# Side-chain substitutions in a minibinder against YvoF

The binder covers a largely hydrophobic surface on the putative acetyltransferase YvoF, made up of two helical stretches and the loop between them, with arginines at its edge. All structures and binding effects described here come from computation, not experiment.

Target sequence: MRRVERHRTEPINSLWFWYKTVNPLRAVFNFIVIYTARFVPFLPLKNSMYRLTGMKVGKNVSIGLMAMFDIFFPELIEIGDNTIIGYNSTILAHEYMVKEWGKGKVVIGKDVTIGTNVTILPGVIIGNGSTVSACSLVNRDVPDYAFVGGIPIKPLK

Starting binder: DIFIFFVKIMAIVIKVALKSDDNDDERQEGLQEFIEALIEFLEQLKESTDDDDRKKIIEEIQEALKRILSAIKNGDKEEAIEIVEKLLNR

This is the structural model for those sequences.
């Protein structure tokens, strides 16, 4: 299962209470930086922008254009050295639902290949040297050196 | 002008980071790294442009960023913010 810390809310859907779960000014700052970084092709600058939000980005990480990261809890996202994240992939560290919201750390190891258009849900660990095929939904941990894909992910080798 | 718009967004990011009361060593290091990476990006843009007027504008922005970086390293946030505000008013 995913490691997600959950908090029940009522009487209306949990997103209406987002300003109680994060500092609103910090969330706006994170949004501006992360959204702008989607269009930055120069990798050292792009990586420094993500780090400025509190995201942990290792050495020689390559993040493709249009990738999107959680703006509420970027500090819960960790990307190991030399990892590649493909175009338009989305990494989430939170989820809001009608009766609850949750947050969970995402750890992407070193030497990982994340394909294009991959969605990574909160609370997963993607092991070192693994490969996640394009257009996959990562809803569980990926072992070291595994090759997975699909919606949701399954072993491919 | 897309370039000037981009520079102003970067200046806003620097200004907000400077005004944060969470001035621990890790945040200061991250801001310095960001400014250094921005200077390097601008150097690559300068090398790739043939427009002398654009080159001069890039150099002026780089010099301002270097002065901001120096002020941050000296602990002079007020000087750094003043220079950032000049960038915003370009």
């Amino acid at each position: 299962m995913r490691r997600v810390e959950r908090h029940r809310t009522e009487p209306i859907n949990s997103l209406w209470f987002w300003y109680k779960t994060v500092n609103p000014l910090r969330a706006v700052f994170n949004f501006i930086v992360i959204y702008t970084a989607r269009f930055v092709p120069f990798l050292p600058l792009k990586n420094s922008m993500y780090r400025l939000t509190g995201m942990k980005v290792g050495k020689n990480v390559s993040i493709g254009l249009m990738a999107m990261f959680d703006i509420f809890f970027p500090e819960l996202i960790e990307i190991g050295d030399n990892t590649i994240i493909g175009y338009n992939s989305t990494i989430l560290a939170h989820e809001y639902m009608v009766k609850e919201w949750g947050k969970g750390k995402v750890v992407i190891g070193k030497d990982v290949t994340i394909g294009t258009n991959v969605t990574i849900l909160p609370g997963v660990i993607i092991g070192n040297g693994s490969t996640v095929s394009a257009c996959s939904l990562v809803n569980r941990d990926v072992p070291d050196y595994a090759f997975v894909g699909g919606i949701p992910i399954k072993p491919l080798k | 002008d897309i370039f000037i718009f981009f520079v102003k967004i970067m200046a806003i990011v620097i200004k907000v980071a400077l005004k944060s009361d969470d001035n621990d060593d890790e945040r200061q290091e991250g801001l310095q790294e960001f400014i250094e990476a921005l200077i390097e990006f601008l150097e690559q843009l300068k090398e790739s442009t043939d427009d002398d007027d654009r080159k001069k504008i890039i150099e002026e922005i780089q010099e301002a960023l270097k002065r901001i970086l120096s002020a941050i390293k000296n602990g002079d946030k007020e000087e750094a913010i003043e220079i950032v505000e000049k960038l915003l008013n370009r």

The binder's first helix lies against target Phe29, Val33 and Met49, while its second runs from target Leu52 past Leu45 to Phe42. Each mutant is built on and compared with the template, the best design up to that point. Substitutions always refer to the binder.

## Contacts along the two helices

Phe6→Met replaces a first-helix ring that grazes target Val40 and Leu45. Predicted binding is much weaker, and no reliable bound arrangement emerges. Such light contacts do not explain so large an effect.

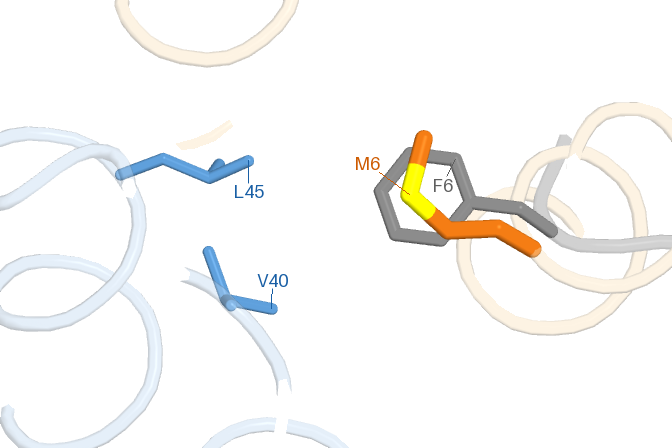
Phe6→Met near target Val40 and Leu45, with the old side chain gray, the new one orange and target residues blue. In every panel, a dashed line is a polar contact in that particular model; the text counts only contacts that most of the models share.

Glu33→Ile removes a second-helix side chain that rests on target Ser48 and forms a salt bridge with target Arg51. The modelled interface deteriorates sharply, leaving the binder's placement uncertain. Loss of the charge pair may contribute.

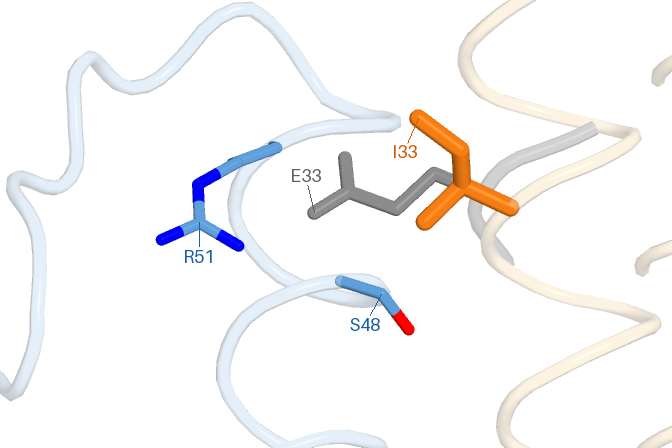
Glu33→Ile beside target Ser48 and Arg51.

The next mutant combines Glu33→Ile with Glu40→Asp, Phe41→Tyr and Gln44→Met. The latter three positions all contact target Phe42, and Phe41 also meets target Leu45. Predicted binding is essentially unchanged, and the template stays. Those contacts persist, Ile33 only brushes target Ser48, and binder Phe6 gains contact with target Thr36. The salt bridge thus appears dispensable in this combination, although the contacts leave unclear what compensates.

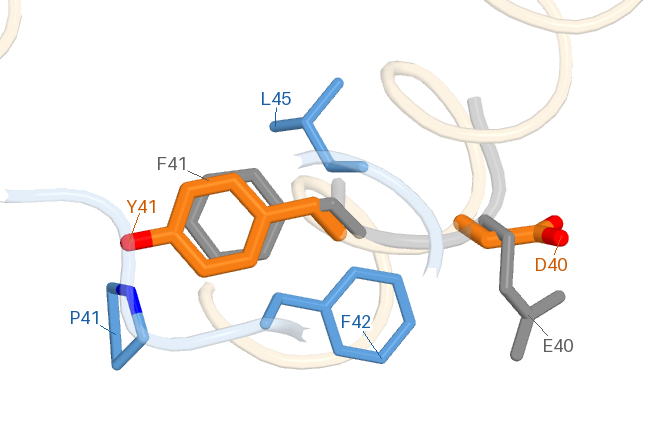
Phe41→Tyr and Glu40→Asp near target Pro41, Phe42 and Leu45.

Val13→Phe, Phe34→Leu, Ala37→Val and Phe41→Trp together reshape the hydrophobic center. Val13 sits on target Phe29 and Val33, Phe34 spans target Leu45, Met49 and Leu52, and Ala37 and Phe41 share target Leu45. The set is predicted to destabilize the complex severely, with no dependable binding mode. Three side chains grow and one shrinks, which may spoil the fit.

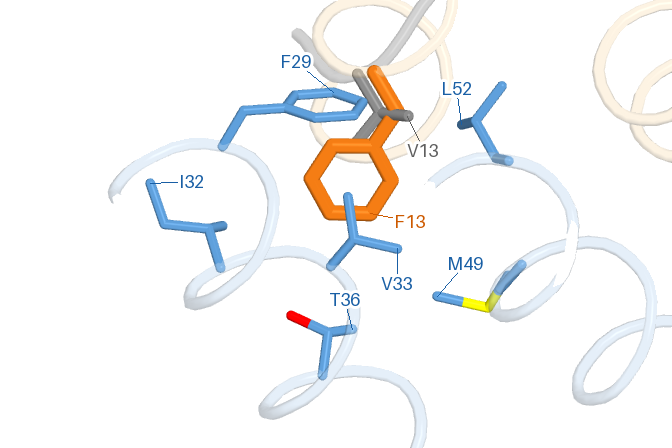
Val13→Phe among target Phe29, Ile32, Val33 and Met49.

## Around target Leu45 and the second-helix flanks

Ala37→Asn puts an amide in place of a methyl group that touches target Leu45. Predicted binding is improved, and this mutant becomes the template. Asn37 keeps that contact, adds packing against target Pro44 and hydrogen bonds to the proline's backbone. A short polar side chain probably suits this spot because it can reach a main-chain partner without crowding the helices apart.

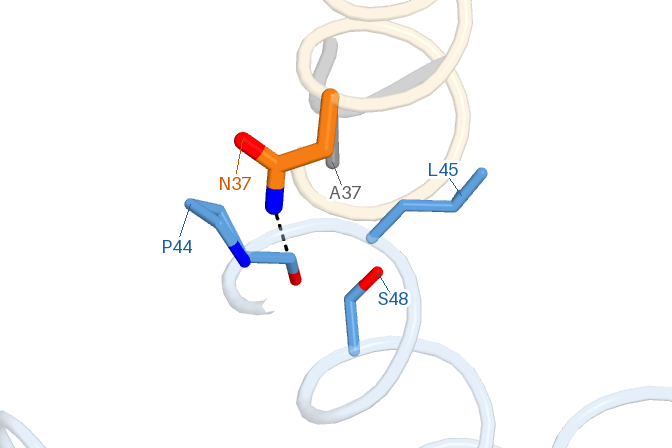
Ala37→Asn beside target Pro44, Leu45 and Ser48.

Leu38→Met changes another neighbor of target Leu45. The substitution is expected to reduce affinity. Met38 reaches the same residue, so the contacts offer no explanation, although a more flexible chain may cost more to hold in place.

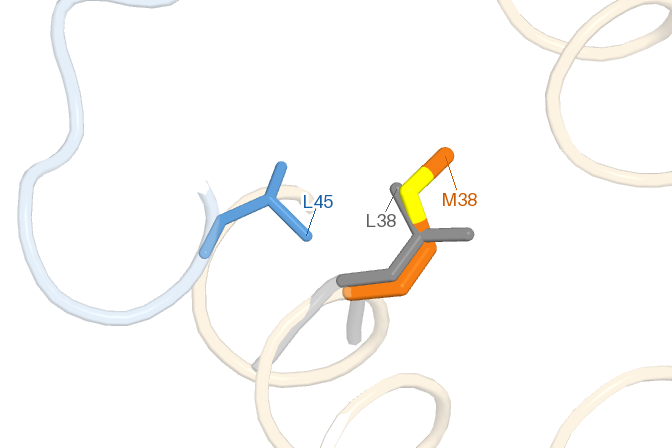
Leu38→Met against target Leu45.

Leu38→Ala and Glu40→Pro alter side chains lying on target Leu45 and Phe42, respectively. Predicted binding is greatly reduced, and the complex cannot be modelled with confidence. Alanine offers less packing surface and proline interrupts helical hydrogen bonding, so either could be responsible.

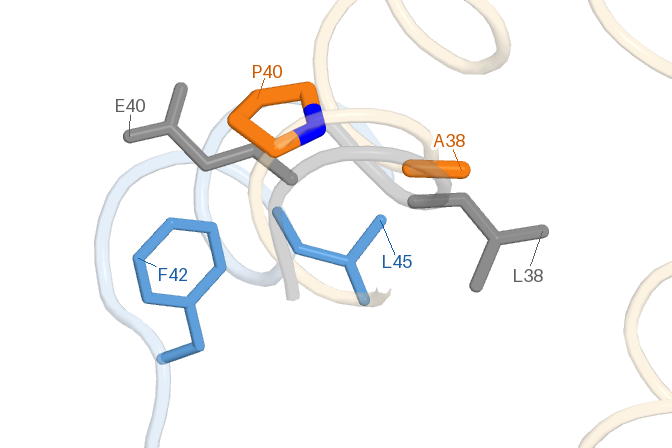
Glu40→Pro and Leu38→Ala near target Phe42 and Leu45.

Another mutant carries Arg27→Tyr, Gly30→Phe, Glu33→Trp and Gln44→Ser. In the template, Arg27 hydrogen bonds to the backbone of target Leu52 but lies near the like charge of target Arg26. Gly30 skims target Leu52, Glu33 pairs with target Arg51, and Gln44 touches target Phe42. The modelled interface deteriorates drastically, with no trustworthy placement. Three aromatic side chains on successive turns may overcrowd this end of the helix.

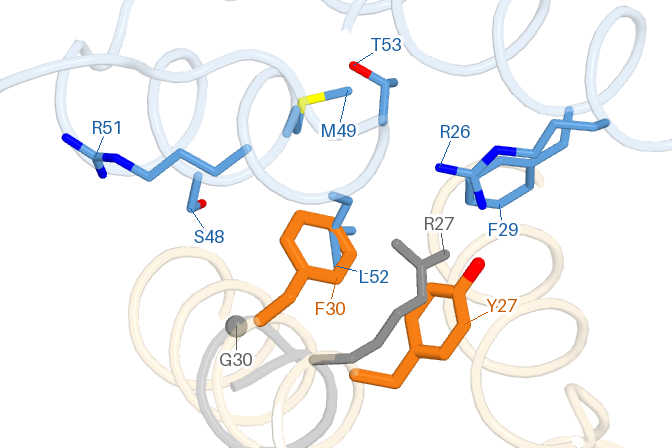
Arg27→Tyr and Gly30→Phe, overlaid on the template's pose, near target Arg26, Phe29, Arg51 and Leu52.

Leu38→Phe exchanges the branched side chain on target Leu45 for a ring. Predicted binding is about the same, so Leu38 remains. Phe38 preserves the contact, and binder Phe6 now packs against target Val40. The position appears to have room for a larger hydrophobic group without benefiting from it.

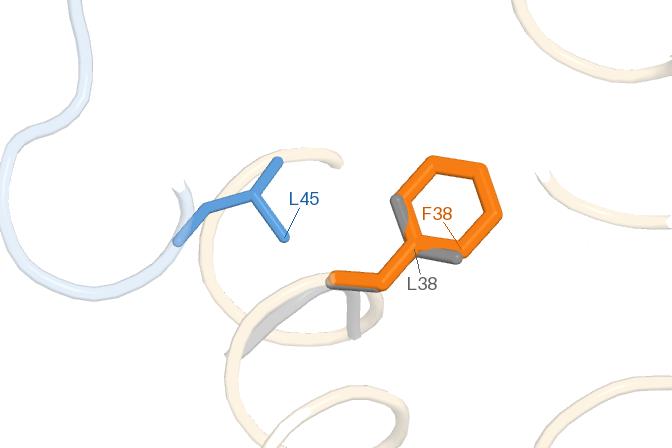
Leu38→Phe against target Leu45.

Phe6→Tyr, Val13→Trp, Leu38→Tyr and Gln44→Glu act on both helices. The template residues contact target Thr36, the Phe29 and Val33 pair, Leu45 and Phe42, in that order. Predicted binding is far weaker, and no convincing complex forms. Tryptophan may be too large for the valine's site, but it is not tested alone.

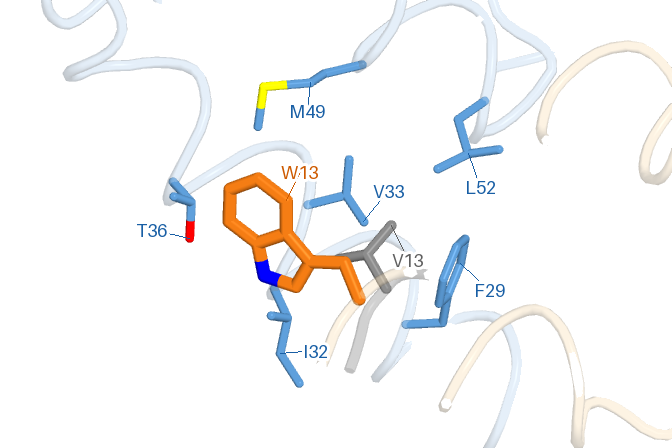
Val13→Trp among target Phe29, Ile32, Val33 and Met49.

Glu40→Tyr and Gln44→Lys replace two polar side chains that border target Phe42. The pair is predicted to destabilize the complex. Both new residues still touch the ring, so the cause is not evident from the contacts. Placing an aromatic group beside this phenylalanine does not guarantee a gain.

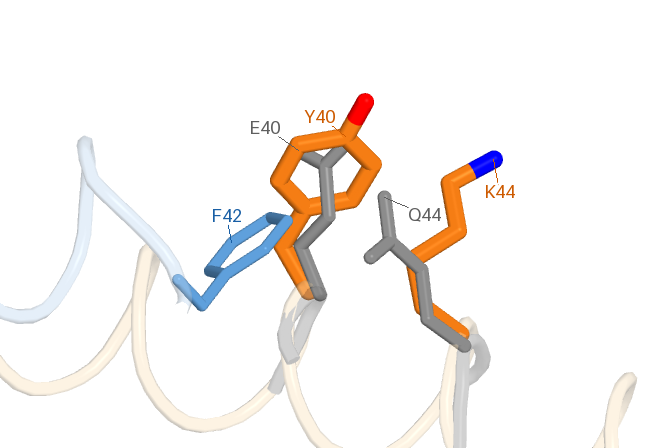
Glu40→Tyr and Gln44→Lys around target Phe42.

Glu33→Leu revisits the residue that meets target Ser48 and Arg51. Predicted binding is reduced. Leu33 forms no salt bridge and has only marginal contact with target Ser48, which binder Phe34 now packs against. Both single substitutions at position 33 suggest that the carboxylate helps, even though one combination tolerates its loss.

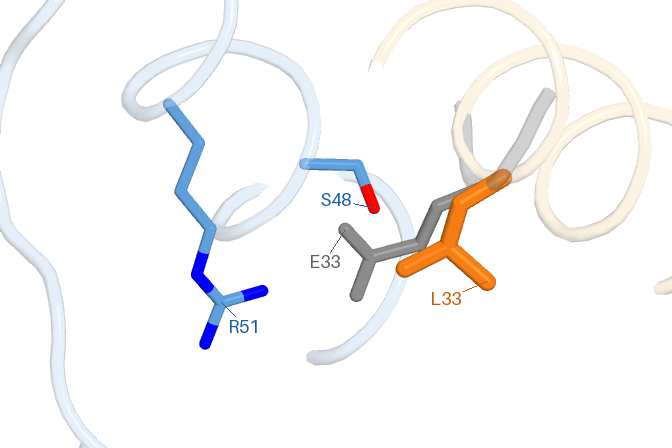
Glu33→Leu beside target Ser48 and Arg51.

## From target Phe29 to the Pro44 backbone

Val16→Ile, Arg27→Lys, Asn37→Lys and Glu40→Pro are introduced together. Val16 and Glu40 lie on target Phe29 and Phe42, while Arg27 and Asn37 bond to the backbone of target Leu52 and Pro44, respectively. A large drop in affinity is expected, and the binder finds no well-defined position. A helical proline and removal of the Asn37 amide are both plausible causes.

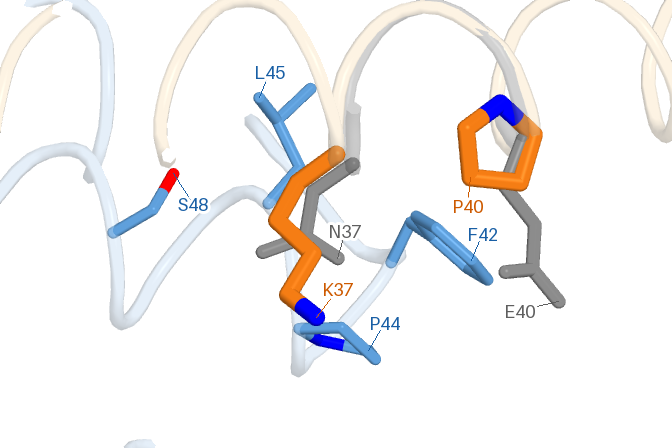
Asn37→Lys and Glu40→Pro near target Phe42, Pro44, Leu45 and Ser48.

Val13→Ser and Val16→Pro change the valines on target Phe29. They are accompanied by Phe34→Leu, at the ring spanning target Leu45, Met49 and Leu52, and Asn37→Gln, at the bond to target Pro44. Predicted binding falls steeply, with no credible docked structure. Reduced hydrophobic surface, a distorted first helix or an overlong amide could each contribute.

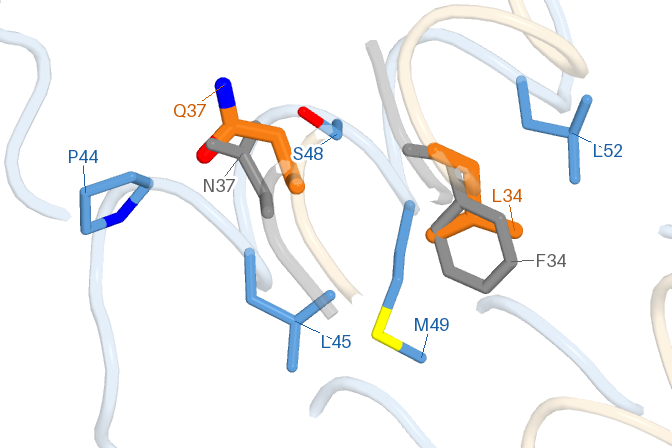
Phe34→Leu and Asn37→Gln near target Pro44, Leu45, Met49 and Leu52.

## The arginine edge and neighboring sites

Arg27→Gln and Gly30→Leu modify the positive charge near target Arg26 and the glycine that skims target Leu52. The modelled interface improves greatly, and the pair enters the template. Gln27 loses the backbone hydrogen bond and barely reaches target Leu52. Leu30 lies against target Arg51, and binder Phe41 gains contact with target Pro41. Relief of repulsion, added packing and leucine's greater helix propensity could all help, but their shares cannot be separated.

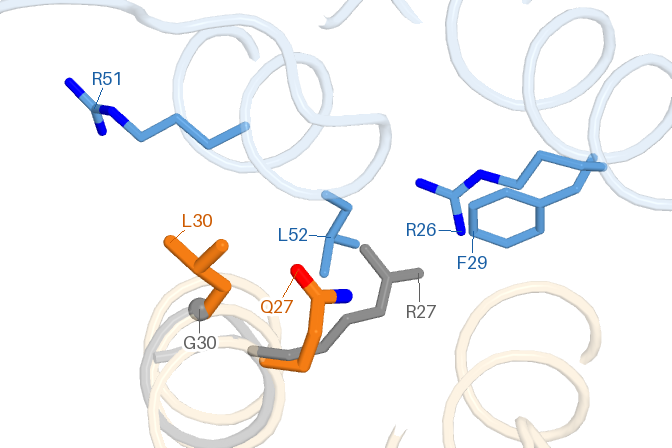
Arg27→Gln and Gly30→Leu near target Arg26, Phe29, Arg51 and Leu52.

Leu30→Tyr enlarges the side chain resting on target Arg51. Predicted binding is weaker. Tyr30 still meets the arginine, but binder Phe41 loses target Pro41. The ring may shift the helix enough to disturb packing three turns away.

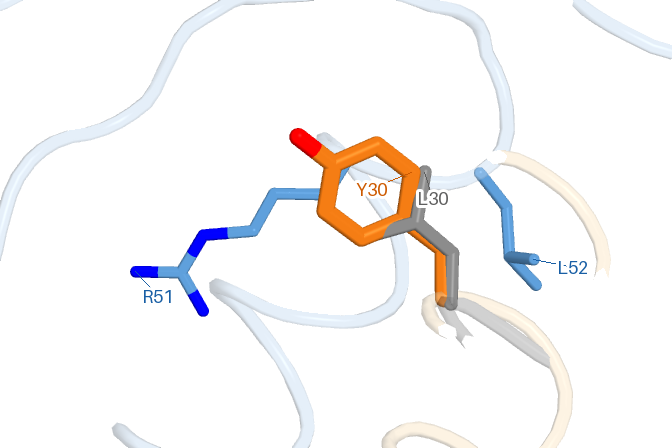
Leu30→Tyr beside target Arg51 and Leu52.

Asn37→Trp replaces the amide that bonds to target Pro44 and packs against target Leu45. It is predicted to destabilize the complex strongly, and the binding geometry becomes uncertain. A site that accommodates alanine and asparagine probably lacks space for an indole.

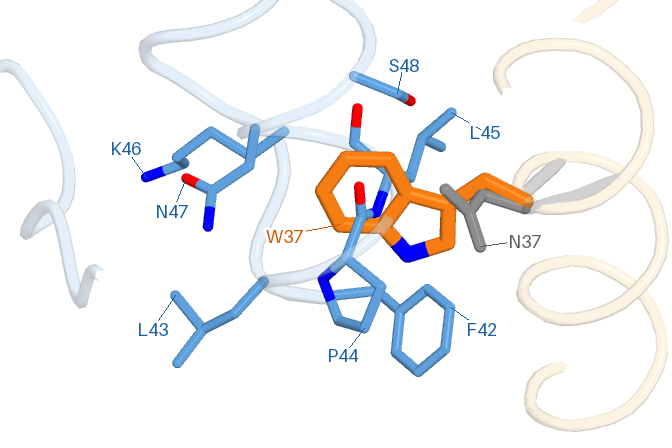
Asn37→Trp, overlaid on the template's pose, near target Pro44, Leu45 and Ser48.

Val13→Ile, Ser20→Arg, Phe41→Tyr and Glu63→Lys are spread across the binder. Val13 contacts target Phe29 and Val33, and Phe41 contacts target Pro41, Phe42 and Leu45. Neither Ser20, in a loop, nor Glu63, in the third helix, touches the target consistently. The combination is expected to enhance affinity and becomes the template.

Ile13 extends its packing to target Ile32, Tyr41 keeps the ring's contacts, and Lys63 still has no steady partner. Arg20 lies against target Arg26 despite their like charges, while binder Asp22 gains a salt bridge to that residue. Binder Phe6 loses target Thr36. Fuller hydrophobic packing and the new charge pair may account for the gain, but no substitution is isolated.

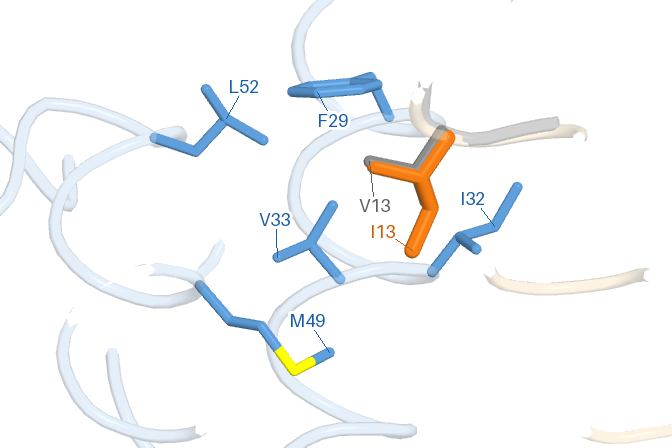
Val13→Ile among target Phe29, Ile32 and Val33.

## The resulting complex

This last template is the best design overall, with a confidently modelled interface and much stronger predicted binding than the start. It carries Val13→Ile, Ser20→Arg, Arg27→Gln, Gly30→Leu, Ala37→Asn, Phe41→Tyr and Glu63→Lys. In its model, Asn37 also hydrogen bonds to target Ser48, and binder Ile9 rests on target Thr36.

Final binder: DIFIFFVKIMAIIIKVALKRDDNDDEQQELLQEFIENLIEYLEQLKESTDDDDRKKIIEEIQKALKRILSAIKNGDKEEAIEIVEKLLNR

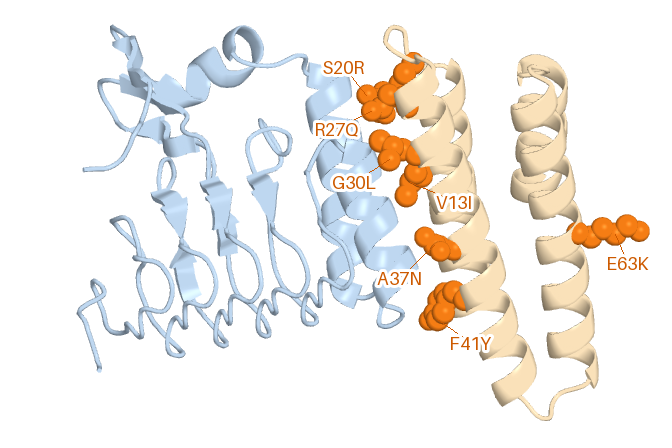
The final complex, with the target pale blue, the binder pale orange and side chains that differ from the start as orange spheres.

## What the target favors

The predictions favor a hydrophobic center shared by two helices. Aliphatic residues at binder positions 13 and 16 cover the patch around target Phe29. Phe34, leucine or phenylalanine at 38, and phenylalanine or tyrosine at 41 surround target Leu45, with Glu40 and Gln44 bordering target Phe42. The clearest single gain comes from Asn37, whose short amide reaches the backbone of target Pro44.

At the charged edge, the models favor Glu33 opposite target Arg51, Asp22 opposite target Arg26, and neutral Gln27 together with Leu30. Positive charge near target Arg26 is not excluded, as Arg20 shows.

The predictions argue against methionine at 6 or 38, tyrosine at 30, tryptophan at 37, and replacing Glu33 alone with an aliphatic residue. Helical prolines and large rings at 13 also look unfavorable, although they appear only alongside other substitutions.